Substitutions in a minibinder directed at a Monosporascus Y3-like protein

The starting design was a helical minibinder of 87 residues, modelled against a glycan binding protein Y3-like domain-containing protein from an unclassified Monosporascus. It sat with its third helix lying against the target's strands. All structures and changes in binding described here were computational predictions, and none was confirmed by measurement.

Target sequence: MHTSFLVIVTAASSVLGGCFSGGENWATQKAIALSKAQDVCNNKYSKATFGSGQALGACYALDSDKQVDFVLEYIGGDTRTISAAECYDGFQKEINGCDHGGSTAYTNWKYTADPNAGACAPN

Starting binder sequence: VNLNRVKSEEEKREIFEELKKAGVFNARDDEEDKDFDFDELRRLISRLSKEDLQDLFIVARASMKGGEKYPNSKRFLKMIADLIREQ

Predicted complex (target, then binder):
Amino acid sequence: MHTSFLVIVTAASSVLGGCFSGGENWATQKAIALSKAQDVCNNKYSKATFGSGQALGACYALDSDKQVDFVLEYIGGDTRTISAAECYDGFQKEINGCDHGGSTAYTNWKYTADPNAGACAPN
Amino acid sequence: VNLNRVKSEEEKREIFEELKKAGVFNARDDEEDKDFDFDELRRLISRLSKEDLQDLFIVARASMKGGEKYPNSKRFLKMIADLIREQ
Repeated sequence: MHTSFLVIVTAASSVLGGCFSGGENWATQKAIALSKAQDVCNNKYSKATFGSGQALGACYALDSDKQVDFVLEYIGGDTRTISAAECYDGFQKEINGCDHGGSTAYTNWKYTADPNAGACAPN
Repeated sequence: VNLNRVKSEEEKREIFEELKKAGVFNARDDEEDKDFDFDELRRLISRLSKEDLQDLFIVARASMKGGEKYPNSKRFLKMIADLIREQ
């Protein structure tokens, strides 16, 4: 009977597509985090051309004494752009699917949405 | 006047590649504090503009999720922040 539960090892290898296990959580602020994800995608990431392995980041204040970091990394070759819609879809998965944020790589893009306490620093 | 400042997107990408090779983006929760060559890191990032340093700070902080409590990771983040303030 106990050897049949080696499935536990198999099942434990995949939890919510790269969710962070600790740190700050979204609490009641997922809606504003989604709004900020749309903002960064519309106004920054969809306007950039990414080189191979290049990442860009941005920080936004949330409703309370929290902030969110959004990082988008291109993991393919040459250069690439991203539509605002594809950008948003990647970040919303890390927000909606991960209570402490997450970092997940797909075919071309790695999305990180990371809530933290405090203000966006520095500057 | 800023003779060491990067002049092209290609030079910025080269700096980013050197930072990746140094391992500054791999400090996750379950890893030990990393031992970085801070003189080399300072030399690389001091060539970046304020805007690029601001971007790098966010990328590095997010990549260090849970690991930012380690002294060497905090030191690198502080180095970036200090360079931003010097602009």

At the centre of the interface, binder Ile58 rested on target Gly57, Ala58, Cys59 and Asp69, while binder Val59 covered target Ala55, Leu56 and Val71. Around this patch, salt bridges joined binder Lys20, Asp55, Arg61 and Lys65 to target Glu73, Lys44, Asp69 and Asp114, respectively. Binder Gln54, Phe57 and Ala81 met the target's C-terminal tail at Pro122 or Asn123, and binder Arg13 reached target Gly51.

(1) The binder was altered by R61G/K65N, and its predicted grip on the target was greatly loosened. Binder Arg61, in helix 3, had paired with target Asp69 and hydrogen-bonded to the backbone of target Ala121. Binder Lys65, in the following loop, had lain against target Phe20 and paired with target Asp114. The mutant could not be placed reliably on the target. Loss of these long, positive side chains was a plausible cause, and glycine may also have weakened the helix, but the effects could not be separated.

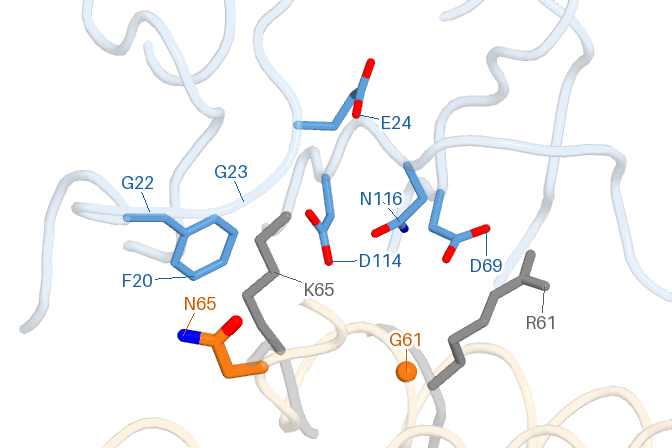
Binder substitutions R61G/K65N, with old side chains in gray, new ones in orange and target residues, including Phe20, Asp69 and Asp114, in blue. Only one of the repeated predictions is pictured each time, with dashes for its possible hydrogen bonds; the discussion ignores those that don't recur across predictions.

(2) Carrying I58H, the modelled complex appeared less stable than that of the current lead, still the starting design. Binder His58 kept the isoleucine's contacts with target Gly57, Ala58 and Cys59, reached Cys120 and Ala121, and hydrogen-bonded to Asp69. However, binder Phe57 lost its contact with target Pro122. The larger ring may have fitted poorly between helix and strand, disturbing its neighbour at a cost that the added contacts did not repay.

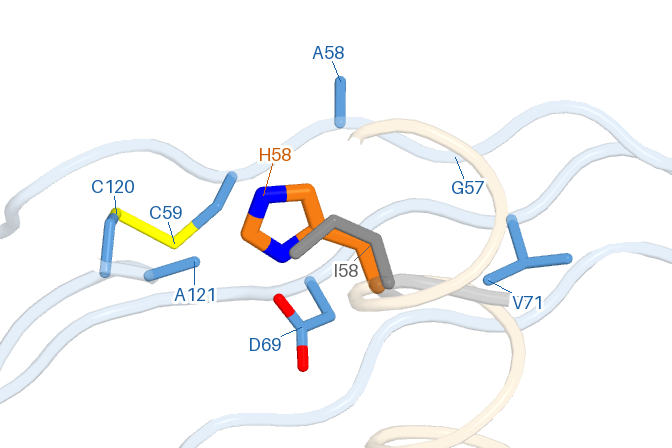
Binder substitution I58H beside target Gly57, Ala58, Cys59, Asp69, Cys120 and Ala121.

(3) Against the current lead, the I58V/V59I mutant tied on predicted affinity. Binder Val58 stayed on target Gly57, Ala58 and Asp69 but no longer reached Cys59. Binder Ile59 added target Gly57 to the existing contacts with Ala55, Leu56 and Val71. Both positions remained hydrophobic and beta-branched, so the changes may have been individually mild or mutually compensating. Neither was retained.

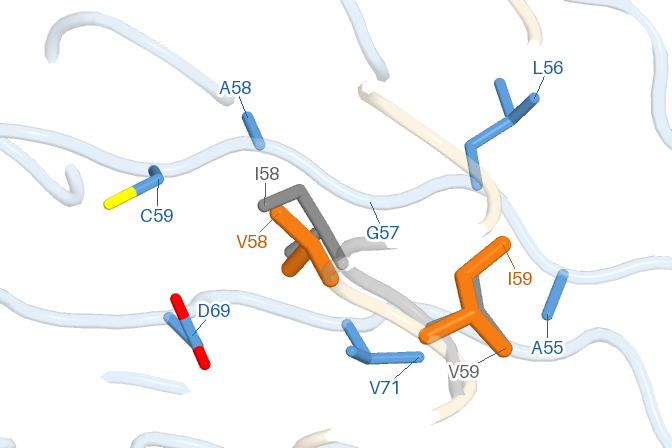
Binder substitutions I58V/V59I with target Ala55 to Cys59, Asp69 and Val71.

(4) Introducing F57M/K65F sharply loosened the binder's computed hold. In helix 3, Met57 made no lasting contact where phenylalanine had rested on target Pro122. Binder Phe65 still lay against target Phe20 but gave up the lysine's salt bridge to Asp114. The binder also shifted, and its Ala81 parted from target Pro122. The lost charge, the lost packing on the tail, or both could have been responsible.

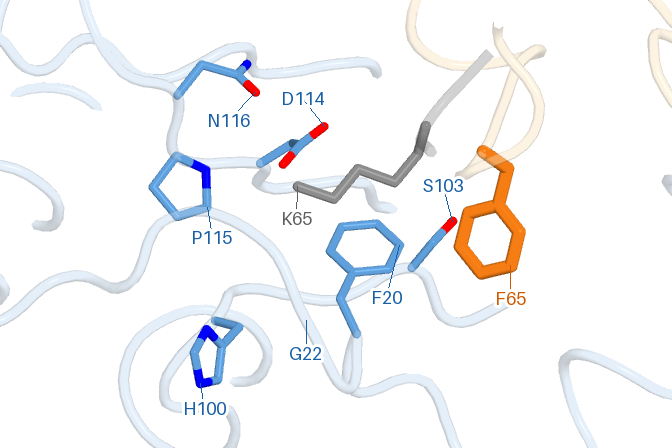
Binder substitution K65F near target Phe20, His100 and Asp114.

(5) With R61Y, the complex was predicted to be less stable than that of the current lead. Binder Tyr61 only grazed target Asp69 and Asn116, whereas arginine had formed a salt bridge with Asp69 and a hydrogen bond to the Ala121 backbone. This substitution isolated position 61 and suggested that a neutral aromatic ring could not stand in for a flexible, positive side chain opposite the target's carboxylate.

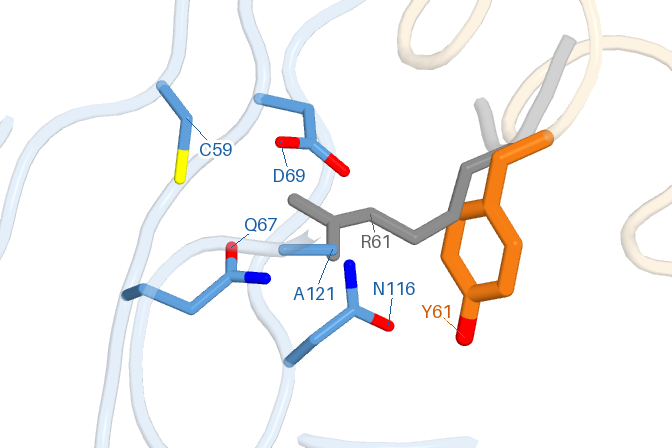
Binder substitution R61Y with target Asp69, Asn116 and Ala121.

(6) The D55S mutant won on predicted affinity against the current lead. Binder Asp55, in helix 3, had paired with target Lys44, touched Leu56 and Gly57, and hydrogen-bonded to the Gly57 backbone. Serine kept only the hydrogen bond, so the contacts alone did not explain the gain. One possibility is that a small hydroxyl costs less to bury against a strand than a carboxylate does. D55S was carried forward.

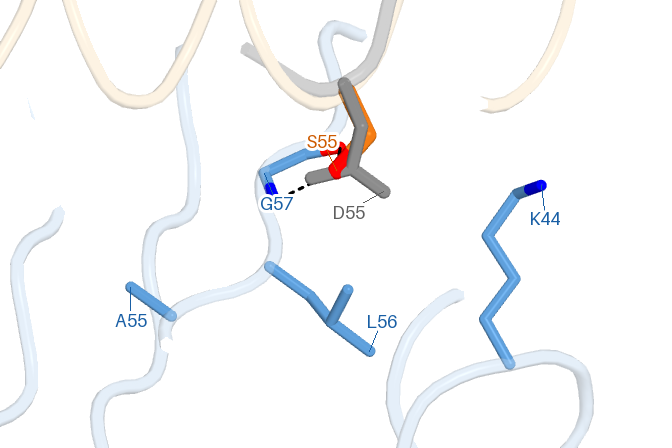
Binder substitution D55S beside target Lys44, Leu56 and Gly57.

(7) The new lead was altered by I58D/V59Y, and its expected grip was severely weakened. Binder Ile58 and Val59 had together covered the target strand from Ala55 to Cys59, and without them no dependable binding arrangement emerged. Aspartate would have brought negative charge close to target Asp69, while tyrosine probably needed more room than the valine site offered. Either could have disrupted the interface.

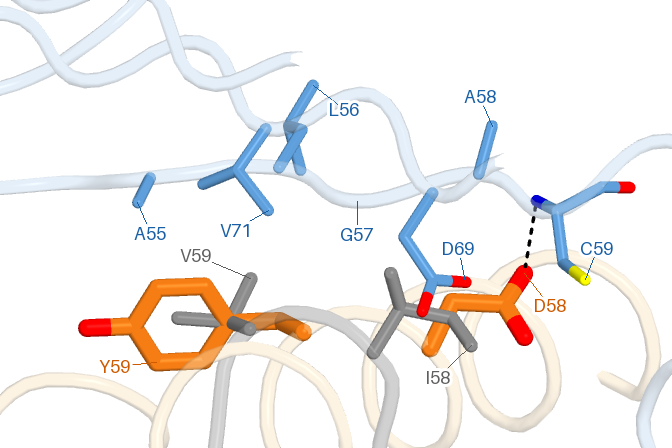
Binder substitutions I58D/V59Y with target Ala55 to Cys59, Asp69 and Val71.

(8) Carrying S55W/R61T, the computed complex appeared far less stable than that of the current lead. Binder Ser55 had bonded to the backbone of target Gly57, and binder Arg61 had paired with target Asp69, but the mutant's position on the target was uncertain. Removing arginine had already proved unfavourable in mutant 5, and tryptophan may have added crowding where the helix ran close to the strand.

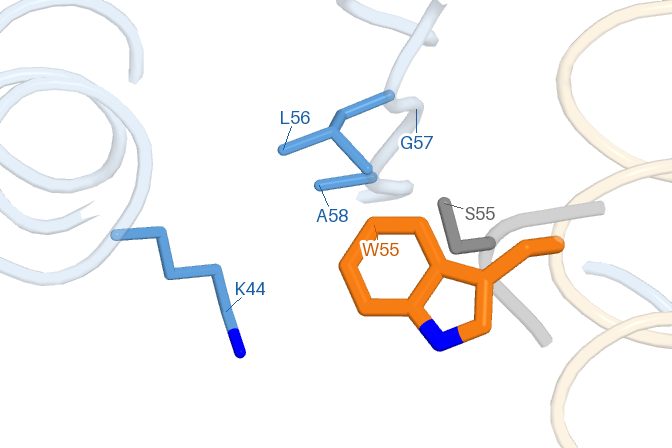
Binder substitution S55W near target Lys44, Leu56, Gly57 and Ala58.

(9) Against the current lead, S55D/I58V roughly tied on modelled affinity. Binder Asp55 regained its salt bridge to target Lys44 and its packing against Leu56 and Gly57, and binder Val58 touched the same residues as isoleucine had. Since aspartate alone had been less favourable than serine, the tie hinted that a smaller residue at position 58 offset its return. The lead kept Ser55 and Ile58.

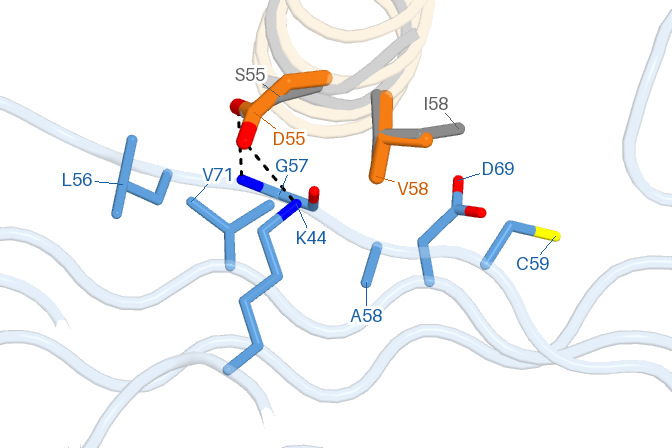
Binder substitutions S55D/I58V with target Lys44, Leu56 to Cys59, and Asp69.

(10) The substitution Q54Y left the predicted grip much as it was. Binder Gln54, in helix 3, had only brushed target Pro122 and Asn123 in the current lead, whereas tyrosine settled against Pro122. Aromatic rings often pack well on proline, but this contact at the edge of the site brought no evident benefit, and the substitution was not kept.

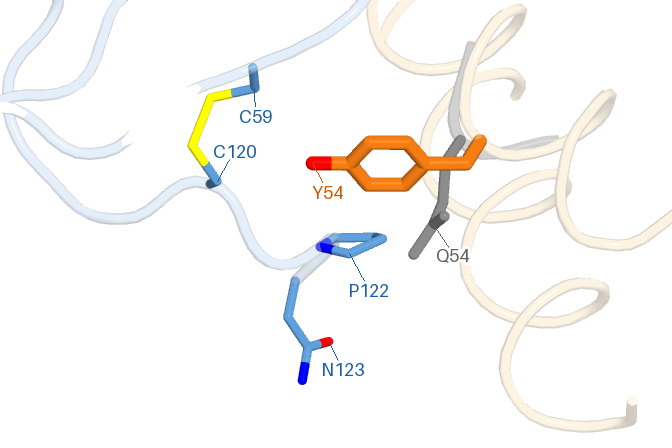
Binder substitution Q54Y beside target Cys59, Cys120, Pro122 and Asn123.

(11) With E9P/I58T, the modelled complex appeared more stable than that of the current lead. Binder position 9, in helix 1, made no persistent target contact as either glutamate or proline. Binder Thr58 remained on target Gly57, Ala58 and Asp69 but lost the isoleucine's contact with Cys59. A smaller, more polar beta-branched residue may have suited a surface of backbone and carboxylate, although proline could have acted through the binder's own conformation. Neither substitution was tested alone, and both were carried forward.

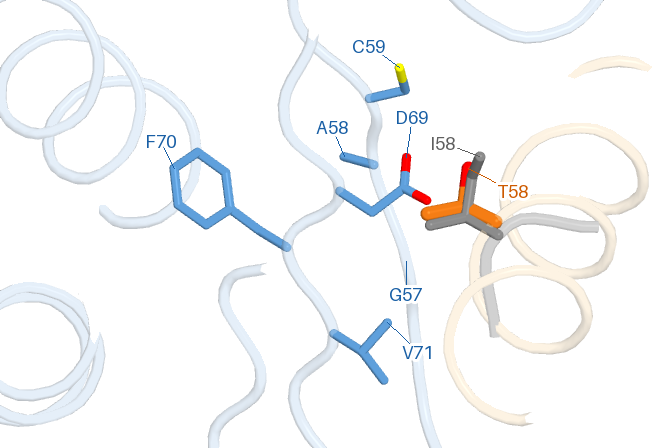
Binder substitution I58T with target Gly57, Ala58, Cys59 and Asp69.

(12) The F16L/V59L mutant lost heavily to the current lead on predicted affinity. Binder Phe16, in helix 1, had lain across target Gly53, Gln54 and Ala55, next to the contact of binder Val59 with target Ala55 and Leu56. No reliable placement was found for the mutant. Because both substitutions preserved hydrophobicity, the result suggested that shape mattered here, whether the flat ring, the compact valine or both.

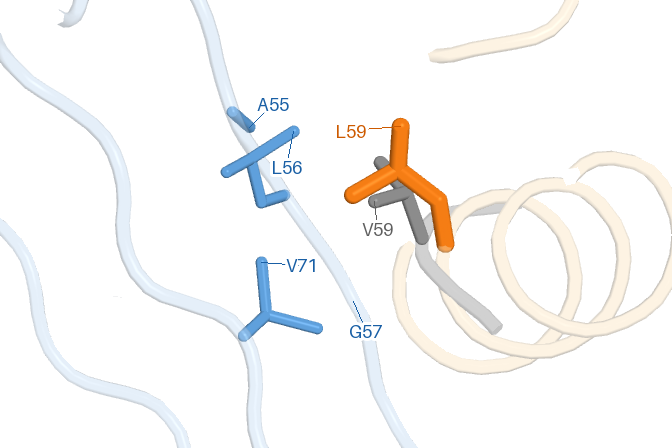
Binder substitution V59L near target Ala55, Leu56, Gly57 and Val71.

(13) The binder was altered by K21A, and its computed hold was essentially unchanged. Neither lysine nor alanine at this helix 1 position engaged the target consistently. The charge seemed dispensable, and alanine generally suits a helix, but the substitution was not adopted.

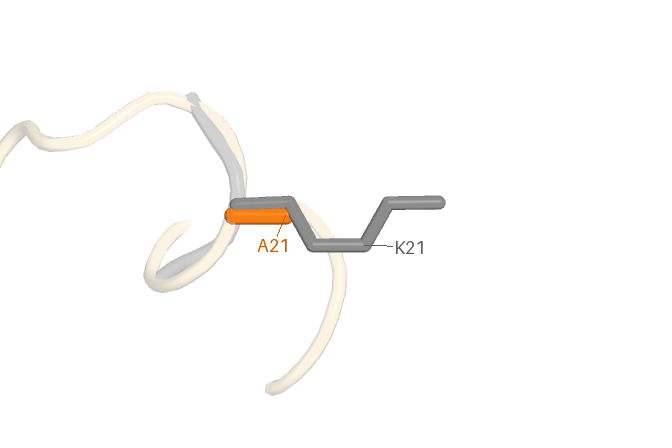
Binder substitution K21A, with no target residue near enough to be drawn.

(14) Carrying E17N, the predicted complex appeared about as stable as that of the current lead. Binder residue 17, also in helix 1, made only glancing contact with target Ser52 before and after the change. Its negative charge probably contributed little, and the lead retained glutamate.

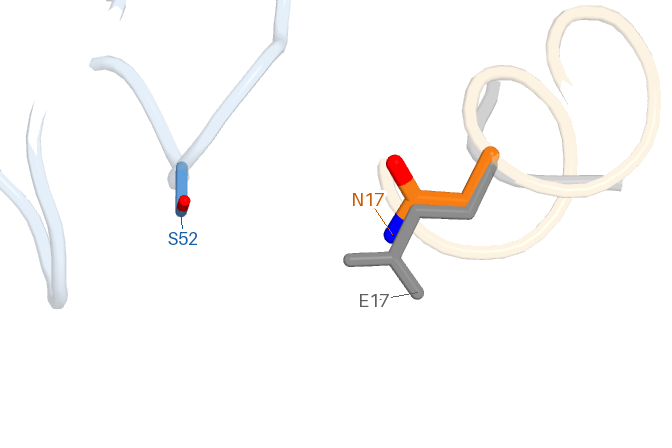
Binder substitution E17N beside target Ser52.

(15) Against the current lead, V59T/R85L lost on computed affinity. Binder Thr59 exchanged the valine's packing on target Ala55 and Leu56 for a hydrogen bond to the Gly57 backbone. In binder helix 4, Leu85 lacked even the arginine's faint contact with target Pro122 and Asn123. A polar bond may have been a poor replacement for nonpolar packing at position 59, but a contribution from R85L could not be excluded.

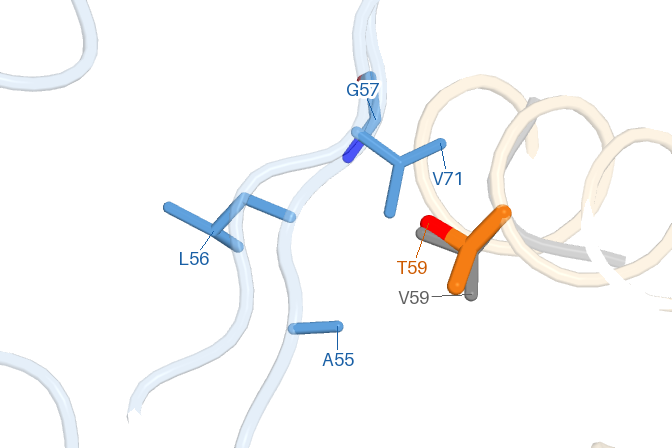
Binder substitution V59T with target Ala55, Leu56, Gly57 and Val71.

(16) Introducing K20F/K50P greatly loosened the predicted grip. Binder Lys20, in helix 1, had paired with target Glu73 and hydrogen-bonded to the Gly53 backbone, whereas phenylalanine scarcely reached either. Binder position 50 had no sustained target contact before or after, though proline may have distorted helix 3. Elsewhere, binder Phe16 left target Ala55 and binder Glu51 lost its salt bridge to target Lys44, while binder Ile84 gained contact with target Pro122. The disturbance thus spread beyond the substituted sites and could not be assigned to either alone.

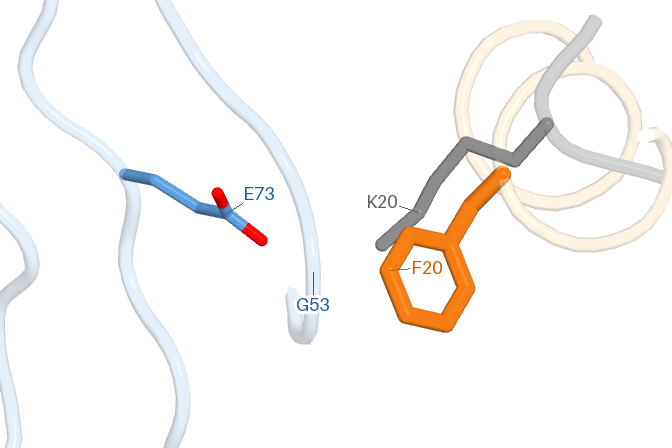
Binder substitution K20F near target Gly53 and Glu73.

The best design overall was mutant 11, which carried E9P/D55S/I58T relative to the start. It was predicted to bind far better than the starting design, and its interface was modelled with confidence.

Final binder sequence: VNLNRVKSPEEKREIFEELKKAGVFNARDDEEDKDFDFDELRRLISRLSKEDLQSLFTVARASMKGGEKYPNSKRFLKMIADLIREQ

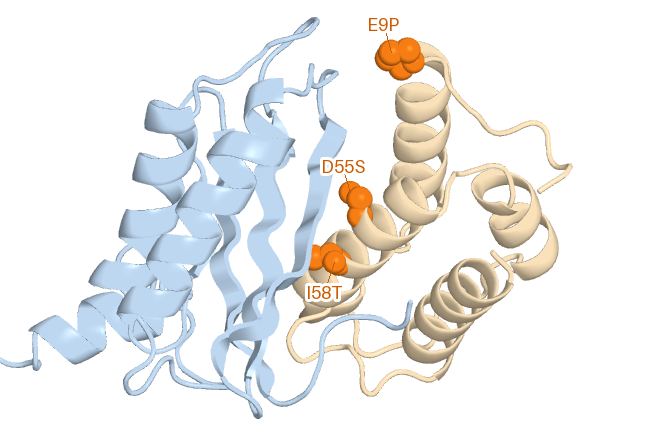
The whole final complex, with the target in pale blue, the binder in pale orange and the side chains from E9P/D55S/I58T as orange spheres.

Taken together, the predictions favoured compact side chains where binder helix 3 met the target strand from Ala55 to Cys59. These were serine at position 55, bonded to the backbone of target Gly57, a small beta-branched residue such as threonine at 58, and a nonpolar beta-branched residue such as valine at 59. Around this centre, they favoured long positive side chains, with binder Lys20, Arg61 and Lys65 facing target Glu73, Asp69 and Asp114, although only Arg61 was tested alone. The preferred interface also kept binder Glu51 opposite target Lys44, the ring of binder Phe16 over target Gly53 to Ala55, and binder Phe57 and Ala81 against target Pro122. Binder positions 17, 21 and 54 tolerated the substitutions tried. The predictions argued against bulky rings at positions 55, 58 and 59, negative charge beside target Asp69, and replacement of the flanking phenylalanines or positive residues, with the caution that much of this evidence came from paired substitutions.